Researcher: How does the starting minibinder sit on its target, a GatB/YqeY domain-containing protein from a Geminicoccaceae bacterium?

Target: MKQALVEAGERGDECAVATLSLVLTALADRDQAAGEAGRHQGLDDESIEDLIATMIDQRVVEINRCESMARLDQAAQEADEMAVLQQFLPPKMTSAEIDDAVDAVIDEVGARKLKDIGRVIATLKERYPGRMDFARAKRHSCERLSGPHREGH

Starting binder: MSISEKLREMIIEQIIIQLQQIIGLIKKGEDEENIRKIKKKLEKIIFLLKLLIELERMEKKEQ

The two are predicted to dock like this:
């Protein structure tokens, strides 16, 4: 029984090492290309986040392809790699989660007009730092506060 | 904590895990299978150390 746990742990370790290697290789390639173009070379959080998000998106596409072809072992491997990548990013809210949070804050603070948008967005930034696309939150807030009725769920 | 710091911590954590597993293999004895496993883990640690060096070089270029 303990042998199966040891083997699963070793498989997870290999996935983690391989995924870390891919991230560092891709970062080094981007850094080299930027240096050759004469631009400022940076390993800032935004650049790393963009790279990791791209790598996650690639895995989502590949998972969908593997599942459509009934290659479930391959899809599971891609999902394991994606899980390692997601550890570097804060959990991002989906569009539905953003819209729900905006609606809740609008009701909570009693926002009724477009002039209240600043207050709504400020509240959202306090509650969901780094987890929400605030451009979308602002668009949804405008939609809610500019209509003739405050209906919409 | 920055994403580069998170990357560094995960690499270091993996090195520590491999070292702990090597210590466990040494306690089990020195048969040829255990020695082979130890060698593989040492090679993985060296690889992880090279990743740390590369990460540090990229961080220094940012400044």
């Amino acid at each position: 029984m303990k042998q199966a746990l040891v083997e699963a742990g070793e498989r997870g370790d290999e996935c983690a090492v391989a995924t870390l290697s891919l991230v560092l290789t891709a970062l080094a390639d981007r850094d080299q290309a930027a240096g050759e173009a004469g631009r400022h070379q940076g390993l800032d959080d935004e650049s790393i986040e963009d790279l990791i998000a791209t790598m996650i998106d690639q895995r989502v596409v590949e998972i969908n392809r593997c599942e459509s072809m009934a290659r479930l072992d391959q899809a599971a491997q891609e999902a394991d790699e994606m899980a390692v990548l997601q550890q570097f990013l804060p959990p991002k809210m989906t569009s539905a989660e953003i819209d729900d949070a905006v609606d809740a804050v609008i009701d909570e603070v009693g926002a009724r007009k477009l002039k209240d948008i600043g207050r709504v967005i400020a509240t959202l930034k306090e509650r969901y730092p780094g987890r929400m696309d605030f451009a979308r939150a602002k668009r949804h807030s405008c939609e809610r506060l500019s209509g003739p009725h405050r209906e919409g769920h | 904590m920055s994403i580069s710091e998170k990357l560094r911590e995960m690499i270091i954590e993996q090195i520590i895990i491999q070292l702990q597993q090597i210590i466990g293999l040494i306690k089990k004895g020195e048969d040829e299978e255990n020695i082979r496993k130890i060698k593989k883990k040492l090679e993985k640690i060296i690889f992880l150390l090279k990743l740390l060096i590369e990460l540090e070089r990229m961080e220094k270029k940012e400044q």

Modeller: Every structure and binding effect here is computed, not measured. The binder lays two helices across a largely helical surface. From the first, Ile3, Leu7, Met10 and Ile11 cover target Ile48, Val23, Phe88 and Leu20. From the second, Phe47, Leu51, Leu55 and Met58 follow the target from Val17 to Asp31. Binder Lys44 and Lys61 form salt bridges with target Glu14 and Asp31.

Researcher: What do Lys6Ile and Met58Arg do?

Modeller: The modelled interface deteriorates, and no reliable pose emerges. Lys6 lay against target Phe88, and Met58 against Leu27, Ala28, Asp31 and Leu43. That mostly nonpolar patch may resist a charge, though either mutation could be responsible.

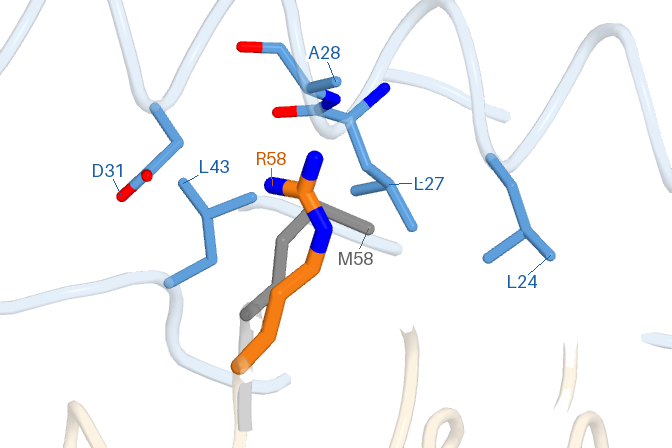
Met58Arg beside target Leu27, Ala28, Asp31 and Leu43, with the old side chain gray, the new one orange and target residues blue. Only one of the repeated predictions is pictured each time, with dashes for its possible hydrogen bonds; the description keeps to bonds found in a majority of the models.

Researcher: And Met10Tyr with Lys61Arg?

Modeller: The predicted effect is strongly positive, making this the running best. Tyr10 keeps methionine's contacts with target Leu20, Gln87 and Phe88 and adds Ala16 and Val84. Arg61 gives up the Asp31 salt bridge and only grazes target His40. The ring filling a hydrophobic patch is the likelier cause, although it is not isolated.

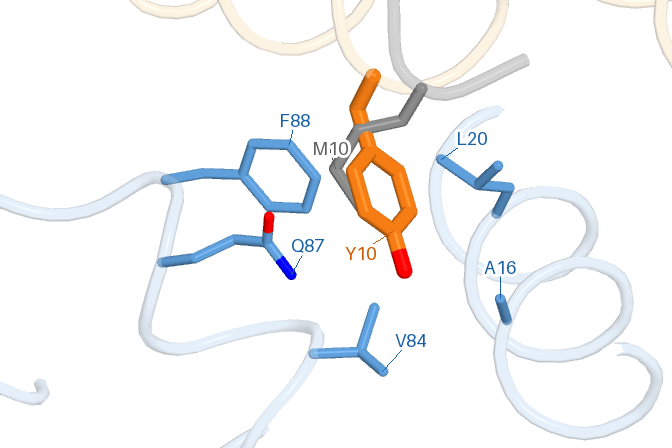
Met10Tyr among target Ala16, Leu20, Val84, Gln87 and Phe88.

Researcher: What about Leu7Ile, Ile11Leu and Ile17Val, all in the first helix?

Modeller: The design is expected to be a much weaker binder, with no dependable placement. Leu7 rested on target Val23 and Phe88, and Ile11 on Leu20, while Ile17 hardly reached Asp13. Hydrophobic character is preserved, so side-chain shape may matter here.

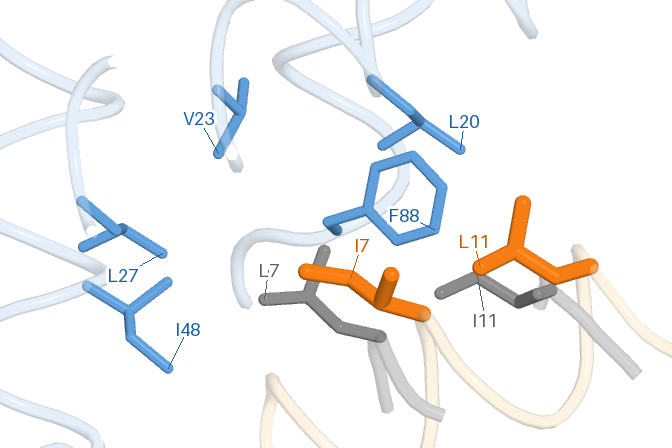
Leu7Ile and Ile11Leu near target Leu20, Val23 and Phe88.

Researcher: How do Met1Pro, Ser4Met and Gln18Tyr fare?

Modeller: The modelled interface improves, and all are carried forward. Position 1 makes no lasting contact either way. Met4 packs against target Ile48, which serine only brushed. Tyr18 trades a hydrogen bond to target Asp13 for packing on Asp13 and Val17. Broader nonpolar coverage plausibly outweighs that bond and binder Leu51's lost contact with target Ser21.

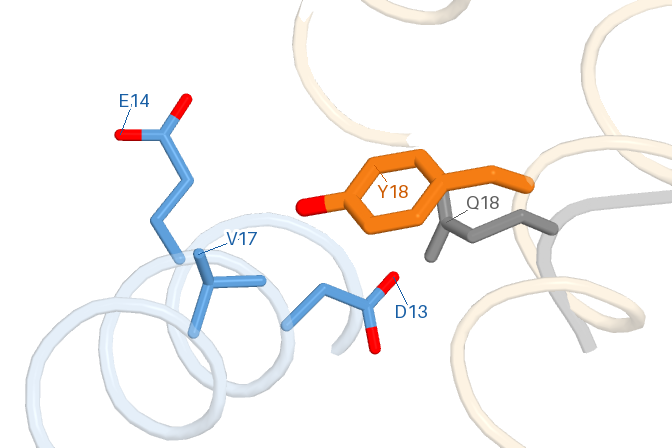
Gln18Tyr beside target Asp13, Glu14 and Val17.

Researcher: What follows from Ser2Lys and Leu51Val?

Modeller: The pair is predicted to be strongly deleterious. Lys2, in the opening loop, gains a backbone hydrogen bond to target Asp45. But the shorter Val51 reaches only target Leu24, losing Leu20, and binder Leu48 and Leu55 lose their packing too. The second helix probably sits less snugly.

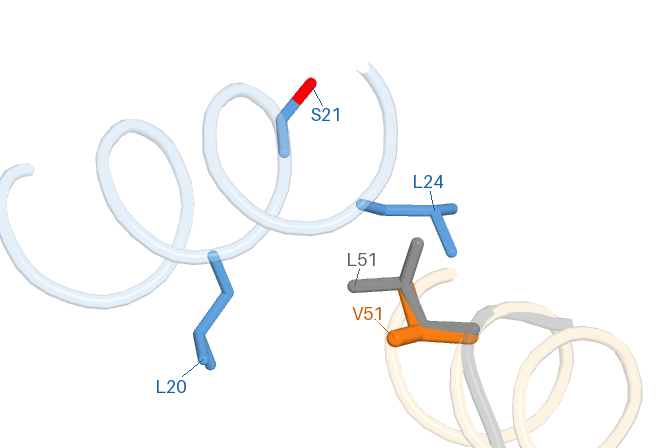
Leu51Val near target Leu20, Ser21 and Leu24.

Researcher: And Tyr10Ile, Leu51Tyr and Glu62Lys together?

Modeller: The predicted effect is strongly negative, and the pose becomes uncertain. Isoleucine may underfill tyrosine's site by target Phe88, while Tyr51 may crowd target Leu20 and Leu24. Glu62, which touched target Leu43, also reverses charge, so the cause is unresolved.

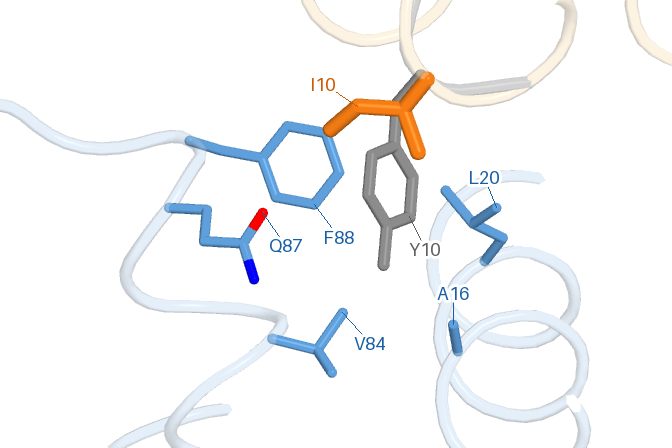
Tyr10Ile among target Leu20, Val84, Gln87 and Phe88.

Researcher: What happens with Leu7Arg and Phe47Leu?

Modeller: A much weaker binder is expected, with no credible pose. Arginine would bring charge to the hydrophobic site at target Val23 and Phe88, which is probably costly. Leu47 also removes the ring that covered target Val17 and Ser21.

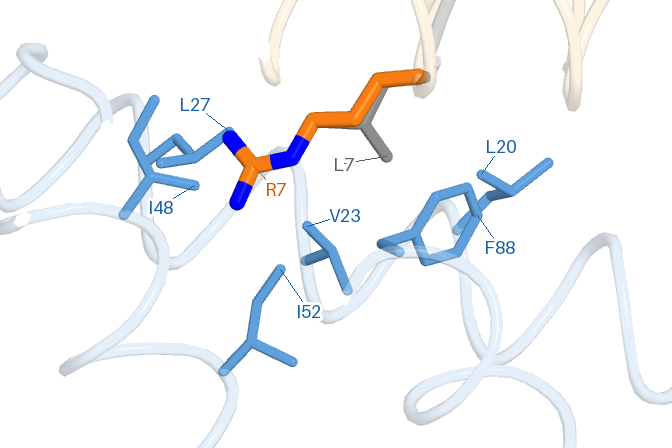
Leu7Arg, overlaid on the earlier design's pose, near target Val23 and Phe88.

Researcher: How about Gln14Arg with Arg61Tyr?

Modeller: The modelled interface deteriorates sharply. Arg14 turns a marginal contact into a salt bridge with target Asp13, but binder Gln21 loses its hydrogen bond there. In the running best, Arg61 now pairs with target Asp31, whereas tyrosine only packs against it. The new charge pair apparently cannot repay those losses.

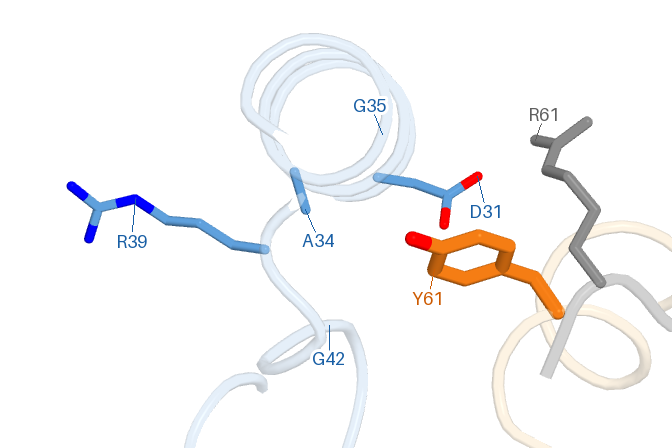
Arg61Tyr near target Asp31, Ala34 and Gly35.

Researcher: Suppose Gln14Arg comes with Tyr10Phe and Phe47His?

Modeller: That is predicted to be deleterious. Arg14 again pairs with target Asp13. Phe10, lacking the hydroxyl, loses target Val84 and Gln87, while His47 swaps packing on target Val17 and Ser21 for a hydrogen bond to Ser21. Reduced packing may explain the result.

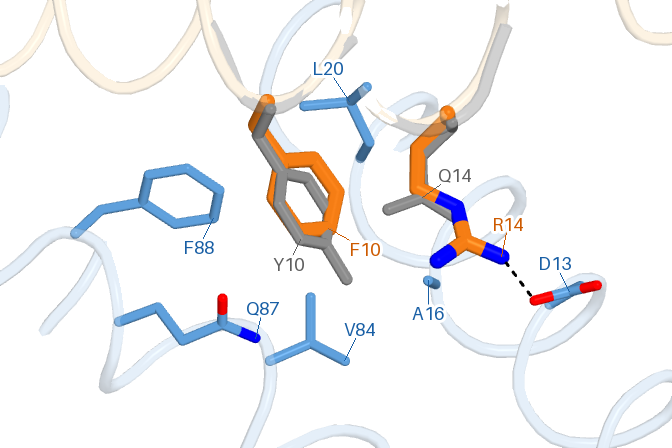
Tyr10Phe and Gln14Arg near target Asp13, Leu20, Val84 and Phe88.

Researcher: What do Met58Asp and Arg61Gln do at the end of the second helix?

Modeller: Their predicted effect is strongly negative, leaving no trustworthy pose. Aspartate would replace methionine's packing with a negative charge near target Asp31, and neutral glutamine cannot keep that residue's salt bridge. Both plausibly hurt.

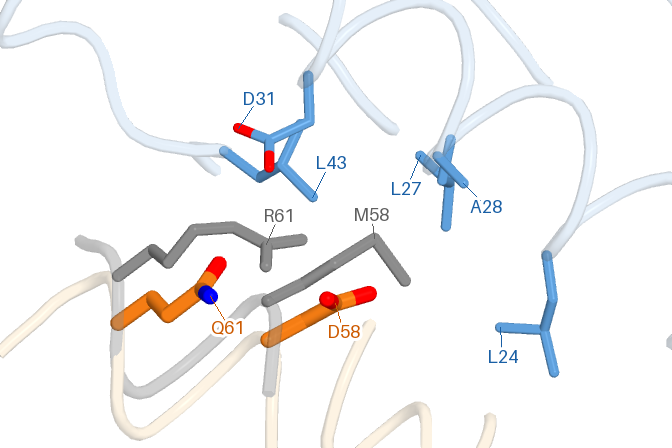
Met58Asp and Arg61Gln near target Leu27, Asp31 and Leu43.

Researcher: And Ile3Tyr with Arg61Phe?

Modeller: The design is expected to be a far weaker binder, and its placement is unclear. Ile3 packed on target Ile48 and Glu49, with its backbone hydrogen-bonded to Asp45. A ring might disturb that fit, and Phe61 cannot form the Asp31 salt bridge.

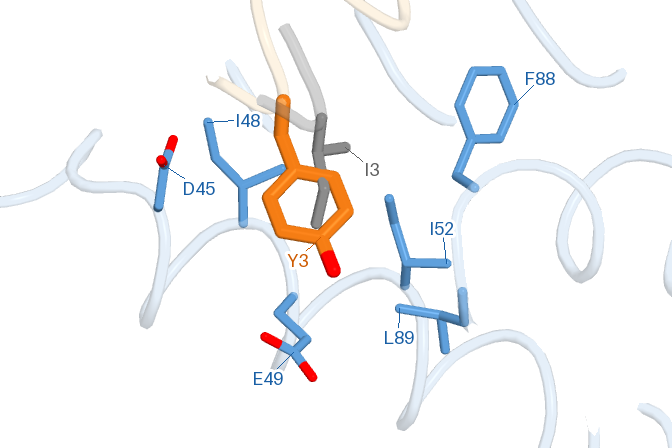
Ile3Tyr near target Asp45, Ile48 and Glu49.

Researcher: What of Ile3Glu, Tyr10His and Arg61Gln?

Modeller: They are predicted to be highly deleterious, with no settled pose. Glu3 would face acidic target Asp45 and Glu49, His10 offers Phe88 a smaller, more polar ring, and Gln61 drops the charge that paired with Asp31. Any could contribute.

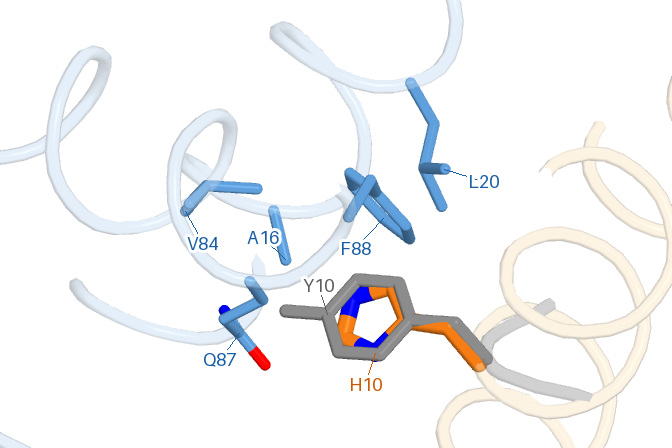
Tyr10His, overlaid on the earlier design's pose, among target Leu20, Val84 and Phe88.

Researcher: How do Ser2Asp, Phe47Asp and Glu54Arg turn out?

Modeller: The modelled interface deteriorates greatly. Arg54, replacing a largely idle glutamate, packs on target Leu24 and hydrogen-bonds to Thr25. However, Asp2 puts like charge beside target Asp45, Asp47 scarcely reaches Val17, and binder Ile11 and Leu55 lose their packing. Repulsion and lost coverage seem to dominate.

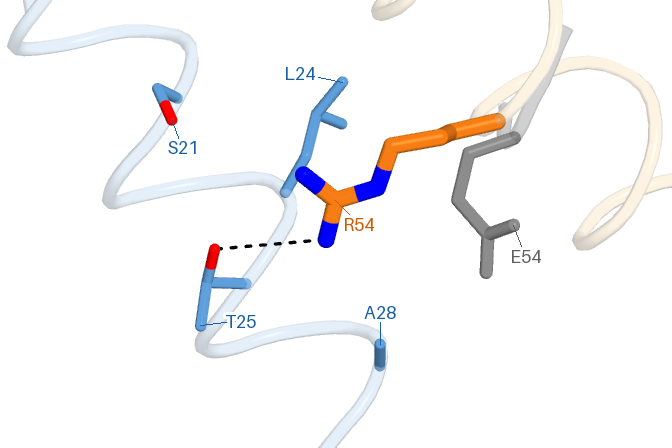
Glu54Arg near target Leu24, Thr25 and Ala28.

Researcher: What about Leu7Phe and Leu51Phe?

Modeller: The predicted effect is markedly negative. Phe7 adds target Ile48 and Ile52 to leucine's contacts, and Phe51 retains Leu20 and Leu24. Yet binder Ile11, Leu48 and Leu55 all lose their packing, suggesting that the larger rings prop the surfaces apart.

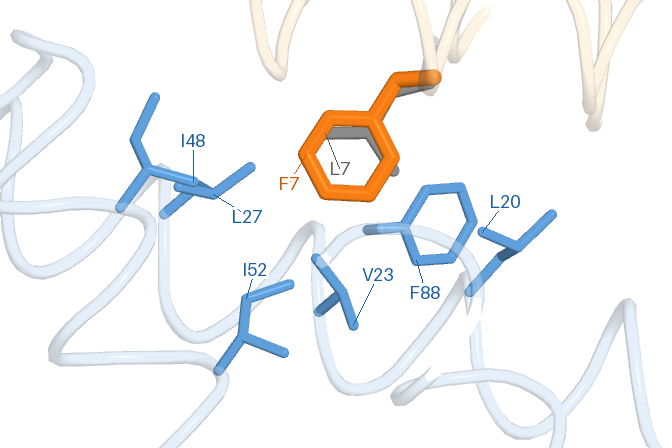
Leu7Phe among target Val23, Ile48, Ile52 and Phe88.

Researcher: And Ile3Phe with Ile11Val?

Modeller: A far weaker binder is expected, without a convincing pose. Phenylalanine may be too bulky beside target Ile48, and valine too short to reach target Leu20, but their effects cannot be separated.

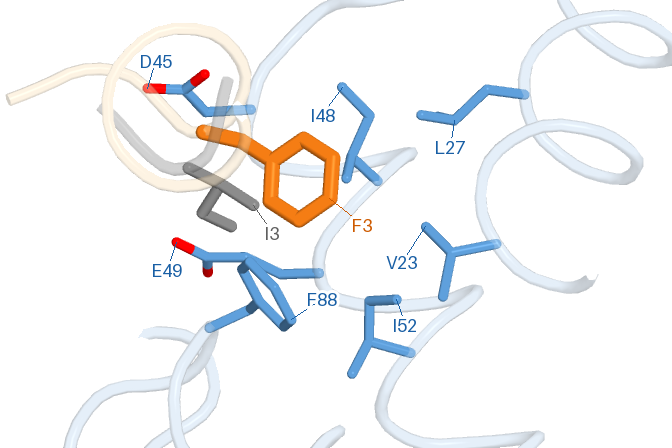
Ile3Phe near target Asp45, Ile48 and Glu49.

Researcher: What comes of Tyr18Trp and Lys37Arg?

Modeller: They are predicted to be beneficial and join the running best. Trp18 keeps the packing on target Asp13 and Val17 and adds a hydrogen bond to Asp13, presumably through its ring NH. Arg37 reaches target Val6, where lysine had no stable contact. Binder Arg36 and Lys41 gain salt bridges with target Glu10 and Asp13. These gains apparently outweigh losses that include binder Gln21's hydrogen bond and Tyr10's contact with target Ala16.

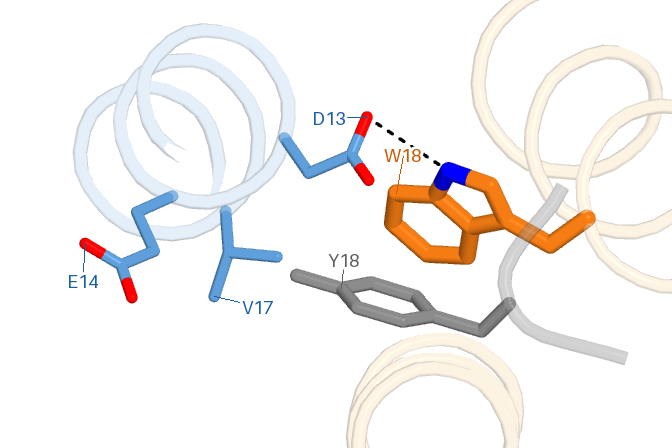
Tyr18Trp beside target Asp13, Glu14 and Val17.

Researcher: And Tyr10Ala with Lys41His?

Modeller: The modelled interface deteriorates severely, and no reliable pose remains. Alanine removes the ring spanning target Leu20, Val84, Gln87 and Phe88, while mostly neutral histidine is a poor substitute in the salt bridge with target Asp13. Both probably cost something.

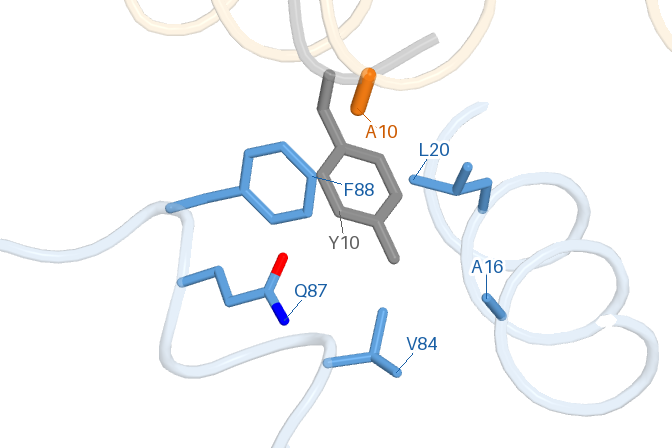
Tyr10Ala among target Leu20, Val84, Gln87 and Phe88.

Researcher: Which design is best overall?

Modeller: The one carrying Met1Pro, Ser4Met, Met10Tyr, Gln18Trp, Lys37Arg and Lys61Arg. It is expected to be a much stronger binder than the start, with a confidently modelled interface.

Final binder: PSIMEKLREYIIEQIIIWLQQIIGLIKKGEDEENIRRIKKKLEKIIFLLKLLIELERMEKREQ

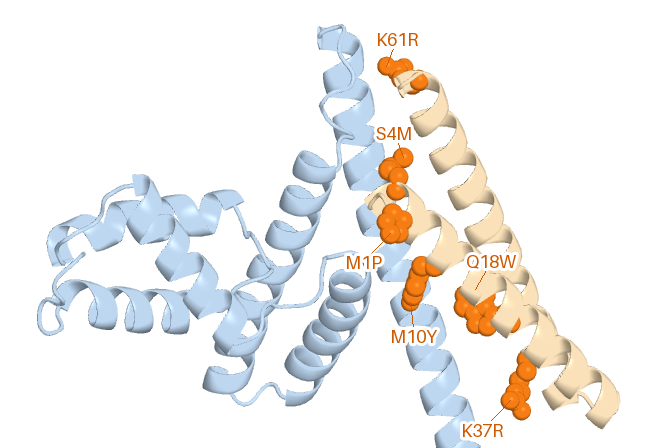
The whole final complex, with the target pale blue, the binder pale orange and side chains that differ from the start as orange spheres.

Researcher: So what does this target want from a binder?

Modeller: The predictions favor a closely fitted hydrophobic centre, although mutations come in groups, so individual preferences are inferences. Binder Ile3, Met4, Leu7 and Ile11 supply aliphatic packing on target Ile48, Val23, Phe88 and Leu20. Phe47, Leu48, Leu51, Leu55 and Met58 cover the stretch from target Val17 to Leu27. Large rings with a polar group suit positions 10 and 18: tyrosine by target Val84 and Phe88, and tryptophan by Asp13 and Val17.

Around that centre, the predictions favor positive residues, with binder Arg36 and Lys40 facing target Glu10, Lys41 facing Asp13, and Arg61 facing Asp31. They disfavor charge at hydrophobic sites, acids near target Asp31 or Asp45, rings at binder positions 3, 7 and 51, smaller side chains at 10, 47 and 51, and new contacts gained at the expense of neighbouring packing.